User: The target is a bacterial FHA domain-containing protein: MRGRLIVQATQAVLPLPVGRSEVFIGREDPVSNVFPDIDLTDHGGDEGGVSRRHARIFVQGGQLYLEDLNSTNFTYVNQQKLTPGQPHPLSNGDEIRFGRVKLTFSM

The starting nanobody is: QVQLVESGGGLVQAGGSLRLSCAASGFTYSIFAWRWYRQAPGKEREWVAAIFPDGGNAYYADSVKGRFTISRDNAKNTVYLQMNSLKPEDTAVYYCNVLAEVSPGYPGDYWGQGTQVTVSA

Computed backbone of the complex, before any changes:
């Protein structure tokens, strides 16, 4: 997959792994053996209430989708709360919030 | 080896009911979510419902809310989709999908082969 997440508070760029069809987003938890592909731990994830397994991005039919994985503090796209488990299409420039951590999706 | 086997599809008249089952085997690690998807002829695969392990939280696509119920039986490692008040537009191949780790640190999607549901007018 292609694209990146840009942390709004710091402008840190978190690239989506090339050649992957799915990636997991959250904060790490070594005790539970959780290491997300997109790790928000150092980008406000603890303070922002990001879950260990918060969300995922995946490819289906050439389209990127974002899915909330029943997170404690929810996932929002352009201020709309996602229904957990329901894929939401991602478009260039979408504003995403995992808990209180705000990002921009860029292709 | 992870396997998902759907069953319970068939032909039913509009207004009728069906119960789909998805039996899972070969998982040695955590399952995070059970999902049902469907794909009608000539259409993209669409999400129908999801259920999560903690508390049995269940979520539905708007098109099926109030008519479909997802549930699970942990003892049988099986998820169900009770489909009531079926409409011709519910005609599709229904796929079970599981989000799980089968090796530590390697979560992924696993899909069944699908079961056909046909709703006649």
């Amino acid at each position: 997959m292609r694209g990146r997440l840009i942390v709004q508070a710091t402008q840190a760029v978190l690239p989506l792994p090339v050649g992957r069809s799915e990636v997991f987003i959250g904060r790490e938890d070594p005790v539970s053996n959780v290491f997300p592909d997109i790790d928000l731990t150092d980008h406000g994830g603890d303070e922002g209430g990001v879950s260990r397994r918060h969300a995922r991005i995946f490819v289906q039919g050439g389209q990127l989708y974002l899915e909330d994985l029943n997170s404690t503090n929810f996932t929002y796209v352009n201020q709309q709360k996602l229904t957990p488990g329901q894929p939401h299409p991602l478009s260039n420039g979408d504003e995403i919030r995992f808990g209180r951590v705000k990002l921009t999706f860029s292709m | 080896q992870v396997q998902l086997v759907e069953s319970g599809g068939g032909l039913v008249q509009a207004g009728g009911s069906l119960r789909l089952s998805c039996a899972a085997s070969g998982f040695t690690y955590s399952i995070f979510a059970w999902r049902w998807y469907r794909q009608a002829p000539g259409k993209e695969r669409e999400w129908v419902a999801a259920i999560f392990p903690d508390g049995g939280n269940a979520y539905y696509a708007d098109s099926v809310k109030g008519r479909f119920t997802i549930s699970r039986d942990n003892a049988k490692n099986t998820v169900y989709l009770q489909m009531n008040s079926l409409k011709p537009e519910d005609t599709a191949v229904y796929y079970c999908n599981v989000l799980a780790e089968v090796s530590p640190g390697y979560p992924g999607d696993y899909w069944g082969q699908g079961t056909q549901v046909t709703v006649s007018a």

How does it sit?

Expert: Structures and outcomes here are computed, with binding judged by scoring predicted interfaces. Numbering is sequential along each chain.

The nanobody's Trp47, Phe52 and Tyr59 cover the target's Thr83–Pro87 loop, with Phe52 also reaching target Leu69 and Asn70. In CDR3, Leu99 and Pro107 rest against target Phe24. Salt bridges join binder Arg35, Glu101 and Asp109 to target Glu67, Arg53 and Arg56, respectively. Like charges also meet: binder Arg35 lies near target Arg56, and binder Asp109 near target Glu22. This design is the first baseline.

User: What does Phe52→Leu + Tyr59→Trp do to the nanobody?

Expert: It is expected to reduce affinity sharply. The variant has no reliable placement. Both CDR2 rings originally touch target Pro84, and Tyr59 hydrogen-bonds to target Asn70, so either replacement could upset the fit.

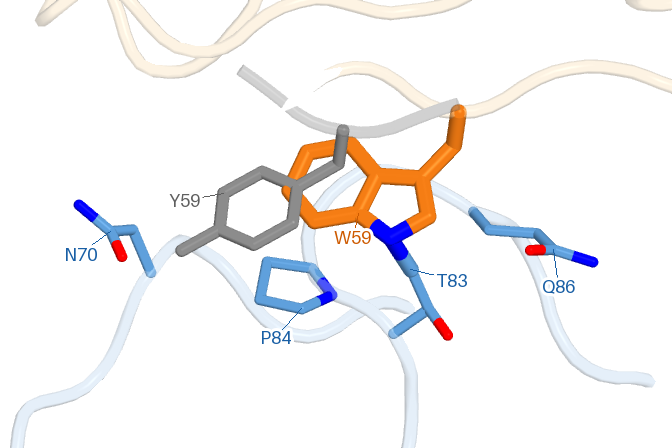
Tyr59→Trp near target Asn70, Thr83 and Pro84, with the old side chain gray, the new one orange and target residues blue. Dashes in these pictures mark polar contacts in a single prediction; the description keeps to bonds found in a majority of the models.

User: And Pro107→Phe + Gly108→Glu in CDR3?

Expert: That is a far poorer predicted binder, with an uncertain pose. Both original residues lie by target Phe24, and Glu108 might bring unwelcome negative charge toward target Glu22.

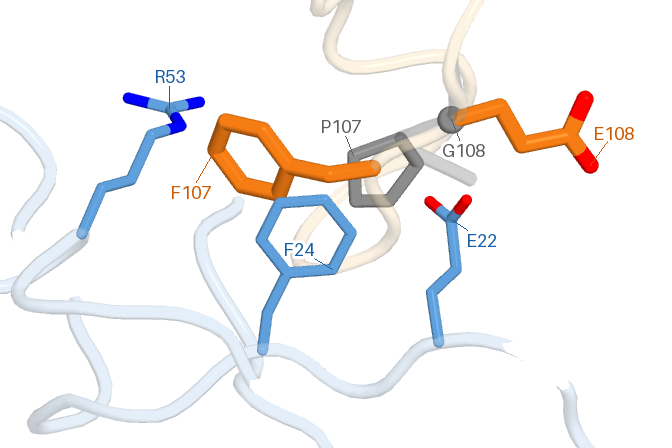
Pro107→Phe + Gly108→Glu, overlaid on the earlier pose, near target Glu22, Phe24 and Arg53.

User: What about Phe32→Tyr + Gly108→Lys?

Expert: The model rates it less likely to bind. Phe32 in CDR1 leans against target Arg53, while Gly108 only grazes the target. With no dependable pose, the added hydroxyl and the long lysine remain equally suspect.

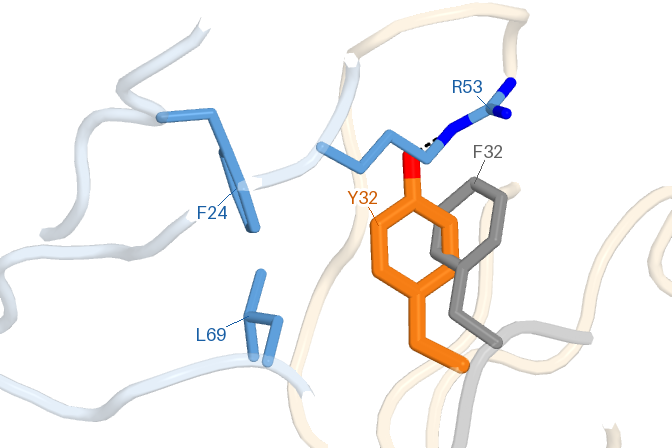
Phe32→Tyr beside target Phe24, Arg53 and Leu69.

User: How does Arg35→Glu + Asn57→Asp fare?

Expert: It is predicted to destabilize the complex greatly, leaving its arrangement unclear. Asn57 in CDR2 hardly contacts target Asn70. Reversing the charge at 35 could suit target Arg56, but would replace the salt bridge to target Glu67 with repulsion.

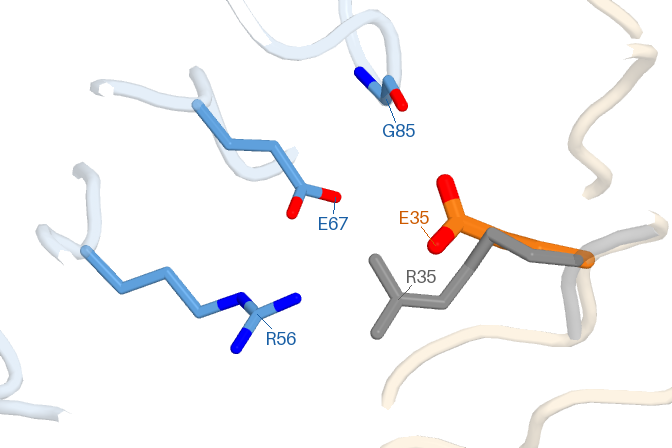
Arg35→Glu, overlaid on the earlier pose, near target Arg56 and Glu67.

User: Pro107→Leu + Gly108→Glu?

Expert: Far inferior by the score, and the docking is unresolved. Both variants with Glu108 do badly, but both also remove the proline beside target Phe24, so glutamate isn't isolated as the cause.

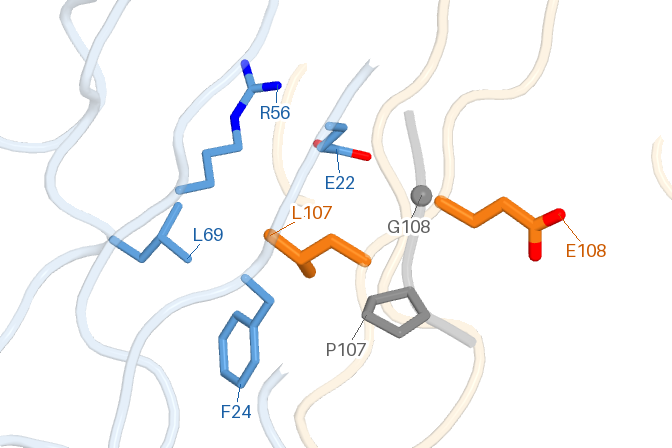
Pro107→Leu + Gly108→Glu near target Glu22, Phe24 and Arg56.

User: What happens with Pro107→Thr + Asp109→Tyr?

Expert: Predicted affinity falls. Thr107 keeps the contact with target Phe24. Tyr109 lies against target Glu22, ending the like-charge pairing but giving up the salt bridge to target Arg56, perhaps a poor trade.

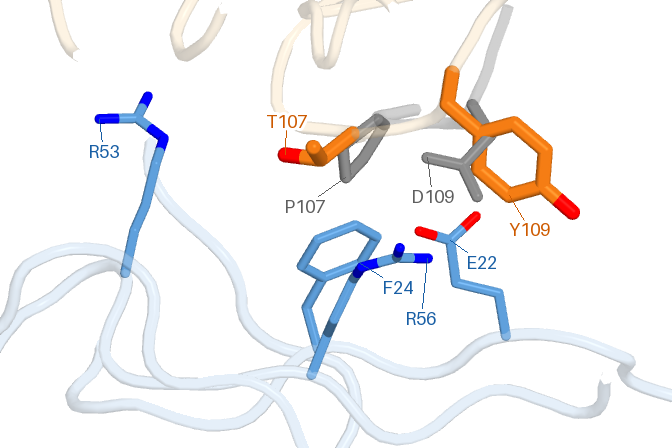
Pro107→Thr + Asp109→Tyr among target Glu22, Phe24, Arg53 and Arg56.

User: And Gly108→Ala + Asp109→Thr?

Expert: This pair is expected to enhance affinity greatly and becomes the baseline. Ala108, like glycine, just brushes target Glu22 and Phe24. Thr109 gives up the bridge to target Arg56 but hydrogen-bonds to Glu22 through both backbone and side chain. Replacing repulsion with hydrogen bonds plausibly helps, though alanine may contribute too.

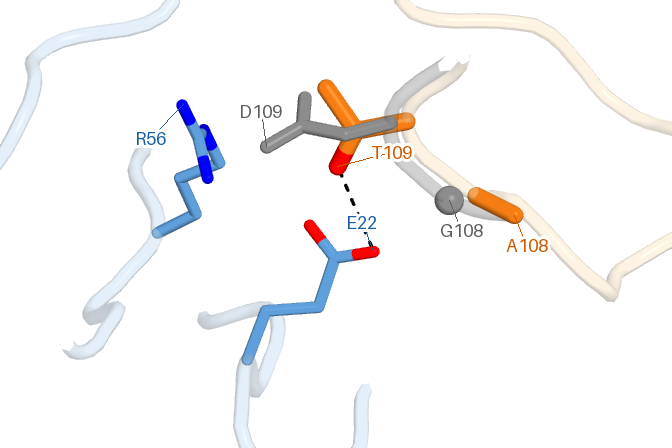
Gly108→Ala + Asp109→Thr near target Glu22 and Arg56.

User: From there, what does Asn57→Ser + Pro107→Asp do?

Expert: It gives a better predicted binder, and both mutations join the baseline. Asp107 stays against target Phe24 and adds a salt bridge to target Arg53, which may outweigh a lost hydrogen bond between binder Pro104's backbone and target Asn33. Ser57 skims target Asn70, where asparagine had no steady contact in the preceding baseline.

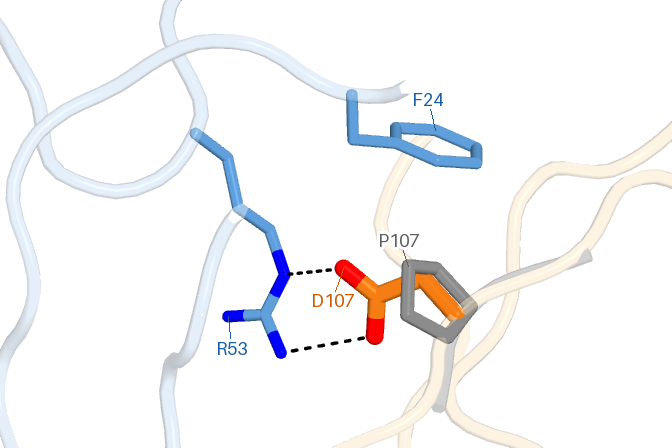
Pro107→Asp beside target Phe24 and Arg53.

User: How about Asp54→Thr + Leu99→Ile?

Expert: It is much less likely to bind, by the model. In CDR2, Thr54 loses the hydrogen bond that Asp54 makes to target Asn70. Ile99 still meets target Phe24 and Leu69, and binder Thr109 gains packing against target Glu22. The missing bond is the visible cost, although isoleucine's different branching could matter.

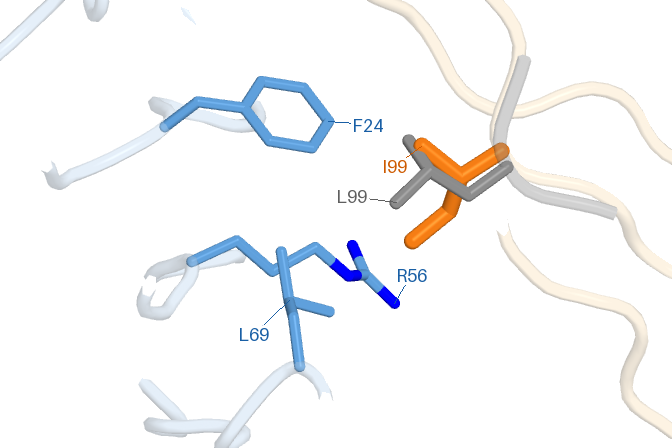
Leu99→Ile near target Phe24, Arg56 and Leu69.

User: Leu99→Met + Thr109→Tyr?

Expert: Expected affinity drops steeply, and no trustworthy pose emerges. Methionine may fit target Phe24 and Leu69 less snugly than leucine, while bulky tyrosine may disrupt the hydrogen bonds to target Glu22.

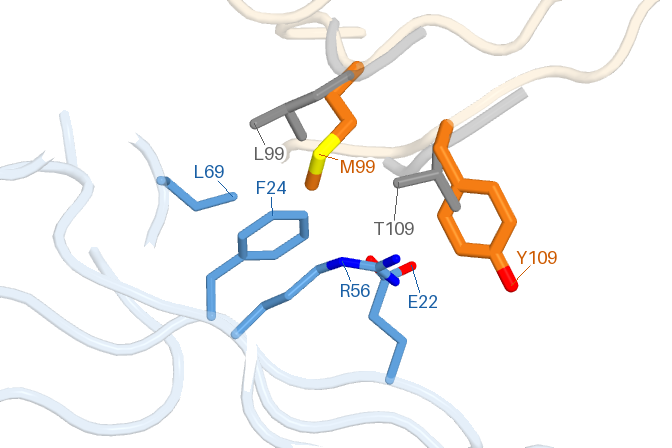
Leu99→Met + Thr109→Tyr near target Glu22, Phe24 and Leu69.

User: What about Phe52→Leu + Asp107→Gly?

Expert: The complex is predicted to be strongly destabilized, with its geometry in doubt. The variant removes both the ring covering target Leu69, Asn70 and Pro84 and the carboxylate paired with target Arg53.

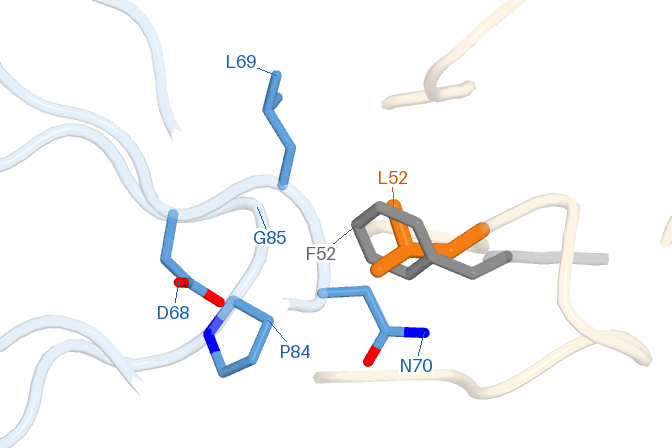
Phe52→Leu near target Leu69, Asn70 and Pro84.

User: And Phe52→Tyr + Asp107→Tyr?

Expert: By the score, it is far inferior. Tyr52 keeps its neighbors and adds a hydrogen bond to target Gly85's backbone, while binder Tyr59 gains packing against target Asn70. Tyr107 lies against target Phe24 and Arg53, hydrogen-bonding to the latter. Losing the salt bridge may matter, but these contacts don't readily explain so large a drop.

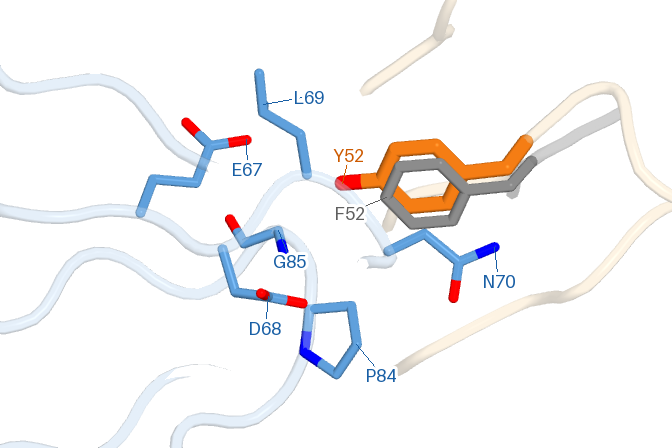
Phe52→Tyr near target Leu69, Asn70, Pro84 and Gly85.

User: How does Phe52→Thr + Thr109→Asn compare?

Expert: It makes a much poorer predicted binder that cannot be placed with confidence. Threonine probably covers less of target Leu69 and Pro84 than phenylalanine, and asparagine may not reproduce the hydrogen bonds to target Glu22.

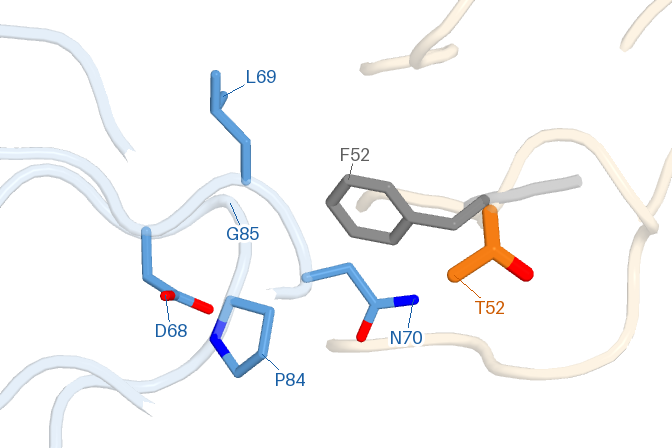
Phe52→Thr, overlaid on the earlier pose, near target Leu69, Asn70 and Pro84.

User: Arg35→Gln + Ser57→His?

Expert: The model finds binding far less likely and settles on no clear pose. Neutral glutamine would relieve repulsion from target Arg56 but, like glutamate, forfeit the bridge to target Glu67. Histidine also adds bulk near target Asn70.

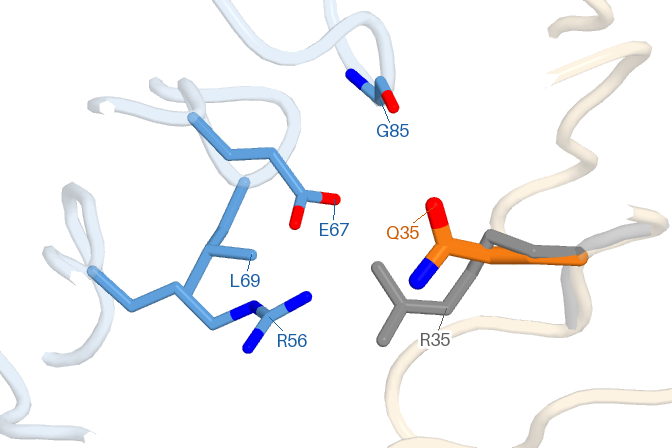
Arg35→Gln, overlaid on the earlier pose, near target Arg56 and Glu67.

User: What does Asp54→Asn + Tyr59→Leu do?

Expert: A large reduction in affinity is expected, and the binding mode is uncertain. Both original residues hydrogen-bond to target Asn70. Asparagine might still manage that, but leucine's side chain cannot, and it lacks the ring that lies along target Thr83 and Pro84.

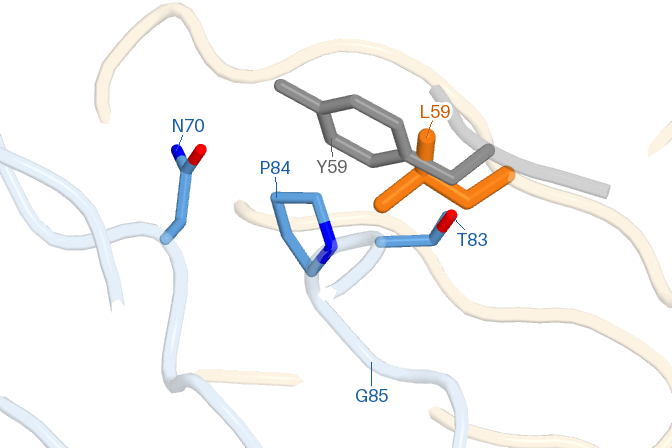
Tyr59→Leu near target Asn70, Thr83 and Pro84.

User: And Tyr29→Phe + Thr109→Gly?

Expert: This is predicted to stabilize the complex and becomes the baseline. Position 29 in CDR1 has no steady target contact before or after. Gly109 keeps only the backbone hydrogen bond to target Glu22, and binder Gly105 loses a backbone bond to target Asn33. The contacts don't explain the gain, but they suggest that threonine's hydroxyl is dispensable.

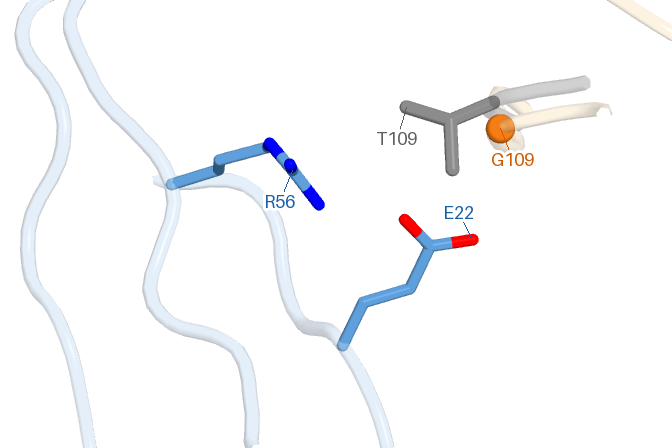
Thr109→Gly near target Glu22 and Arg56.

User: What about Tyr59→Met + Glu101→Val?

Expert: It is markedly inferior by the score, without a convincing pose. Glu101 only grazes target Asn33 and Arg53 in this baseline, so losing Tyr59's ring and its bond to target Asn70 seems the likelier cost.

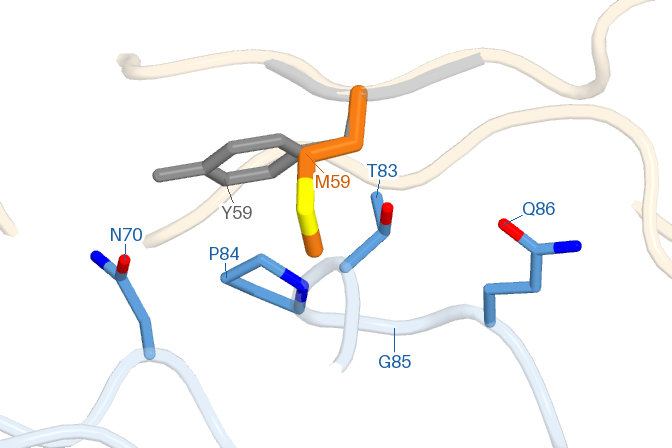
Tyr59→Met, overlaid on the earlier pose, near target Asn70, Thr83 and Pro84.

User: Tyr59→Arg + Asp107→Tyr?

Expert: Again the predicted binder is far poorer, and its orientation is undetermined. Arginine may not match tyrosine's fit against target Asn70, Thr83 and Pro84, and Tyr107 cannot form a salt bridge with target Arg53.

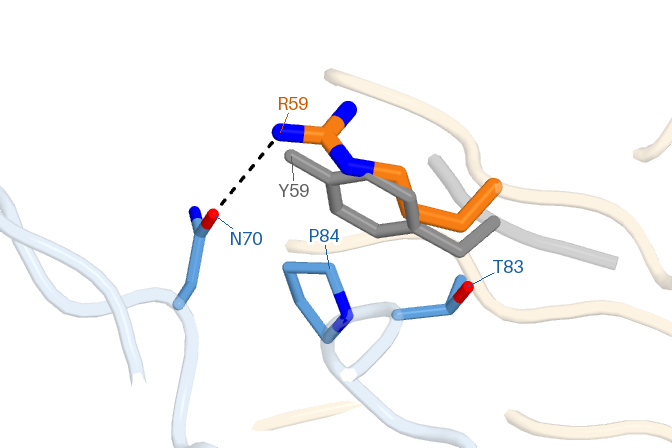
Tyr59→Arg near target Asn70, Thr83 and Pro84.

User: Which design is best overall, and what does this target want?

Expert: The best carries Tyr29→Phe + Asn57→Ser + Pro107→Asp + Gly108→Ala + Asp109→Gly. It is a far better predicted binder than the start, with a confidently modelled interface: QVQLVESGGGLVQAGGSLRLSCAASGFTFSIFAWRWYRQAPGKEREWVAAIFPDGGSAYYADSVKGRFTISRDNAKNTVYLQMNSLKPEDTAVYYCNVLAEVSPGYDAGYWGQGTQVTVSA

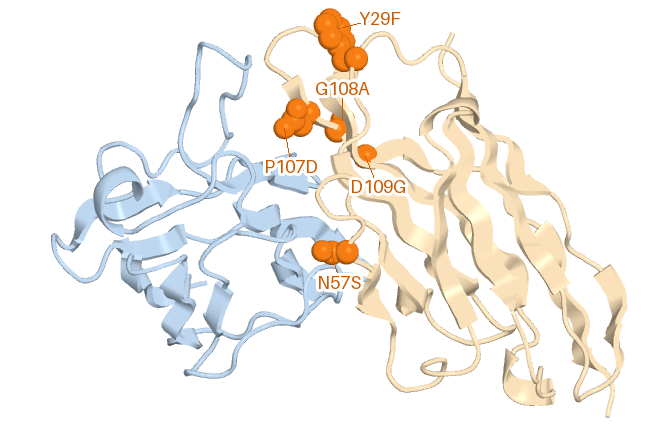
The whole final complex, with the target pale blue, the binder pale orange and side chains that differ from the start as orange spheres.

Mutations always come in pairs here, so individual preferences are inferences. The predictions favor keeping the binder's aromatic cluster: framework Trp47 along target Gly85–Pro87, Phe52 over target Leu69, Asn70 and Pro84, and Tyr59 hydrogen-bonded to that Asn70. Every variant replacing Phe52 or Tyr59 fares much worse in the model. Around target Phe24, the favored design keeps hydrophobic Phe32 and Leu99.

The predictions also favor two charge pairs, binder Arg35 with target Glu67 and binder Asp107 with target Arg53. Beside target Glu22, they prefer small, uncharged residues: alanine at binder position 108, and glycine or threonine at 109, whose backbone hydrogen-bonds to that glutamate. They argue against bulk or charge at those two positions, against removing either salt bridge, and against replacing Leu99 or Asp54, the binder's other partner for target Asn70 in intermediate designs.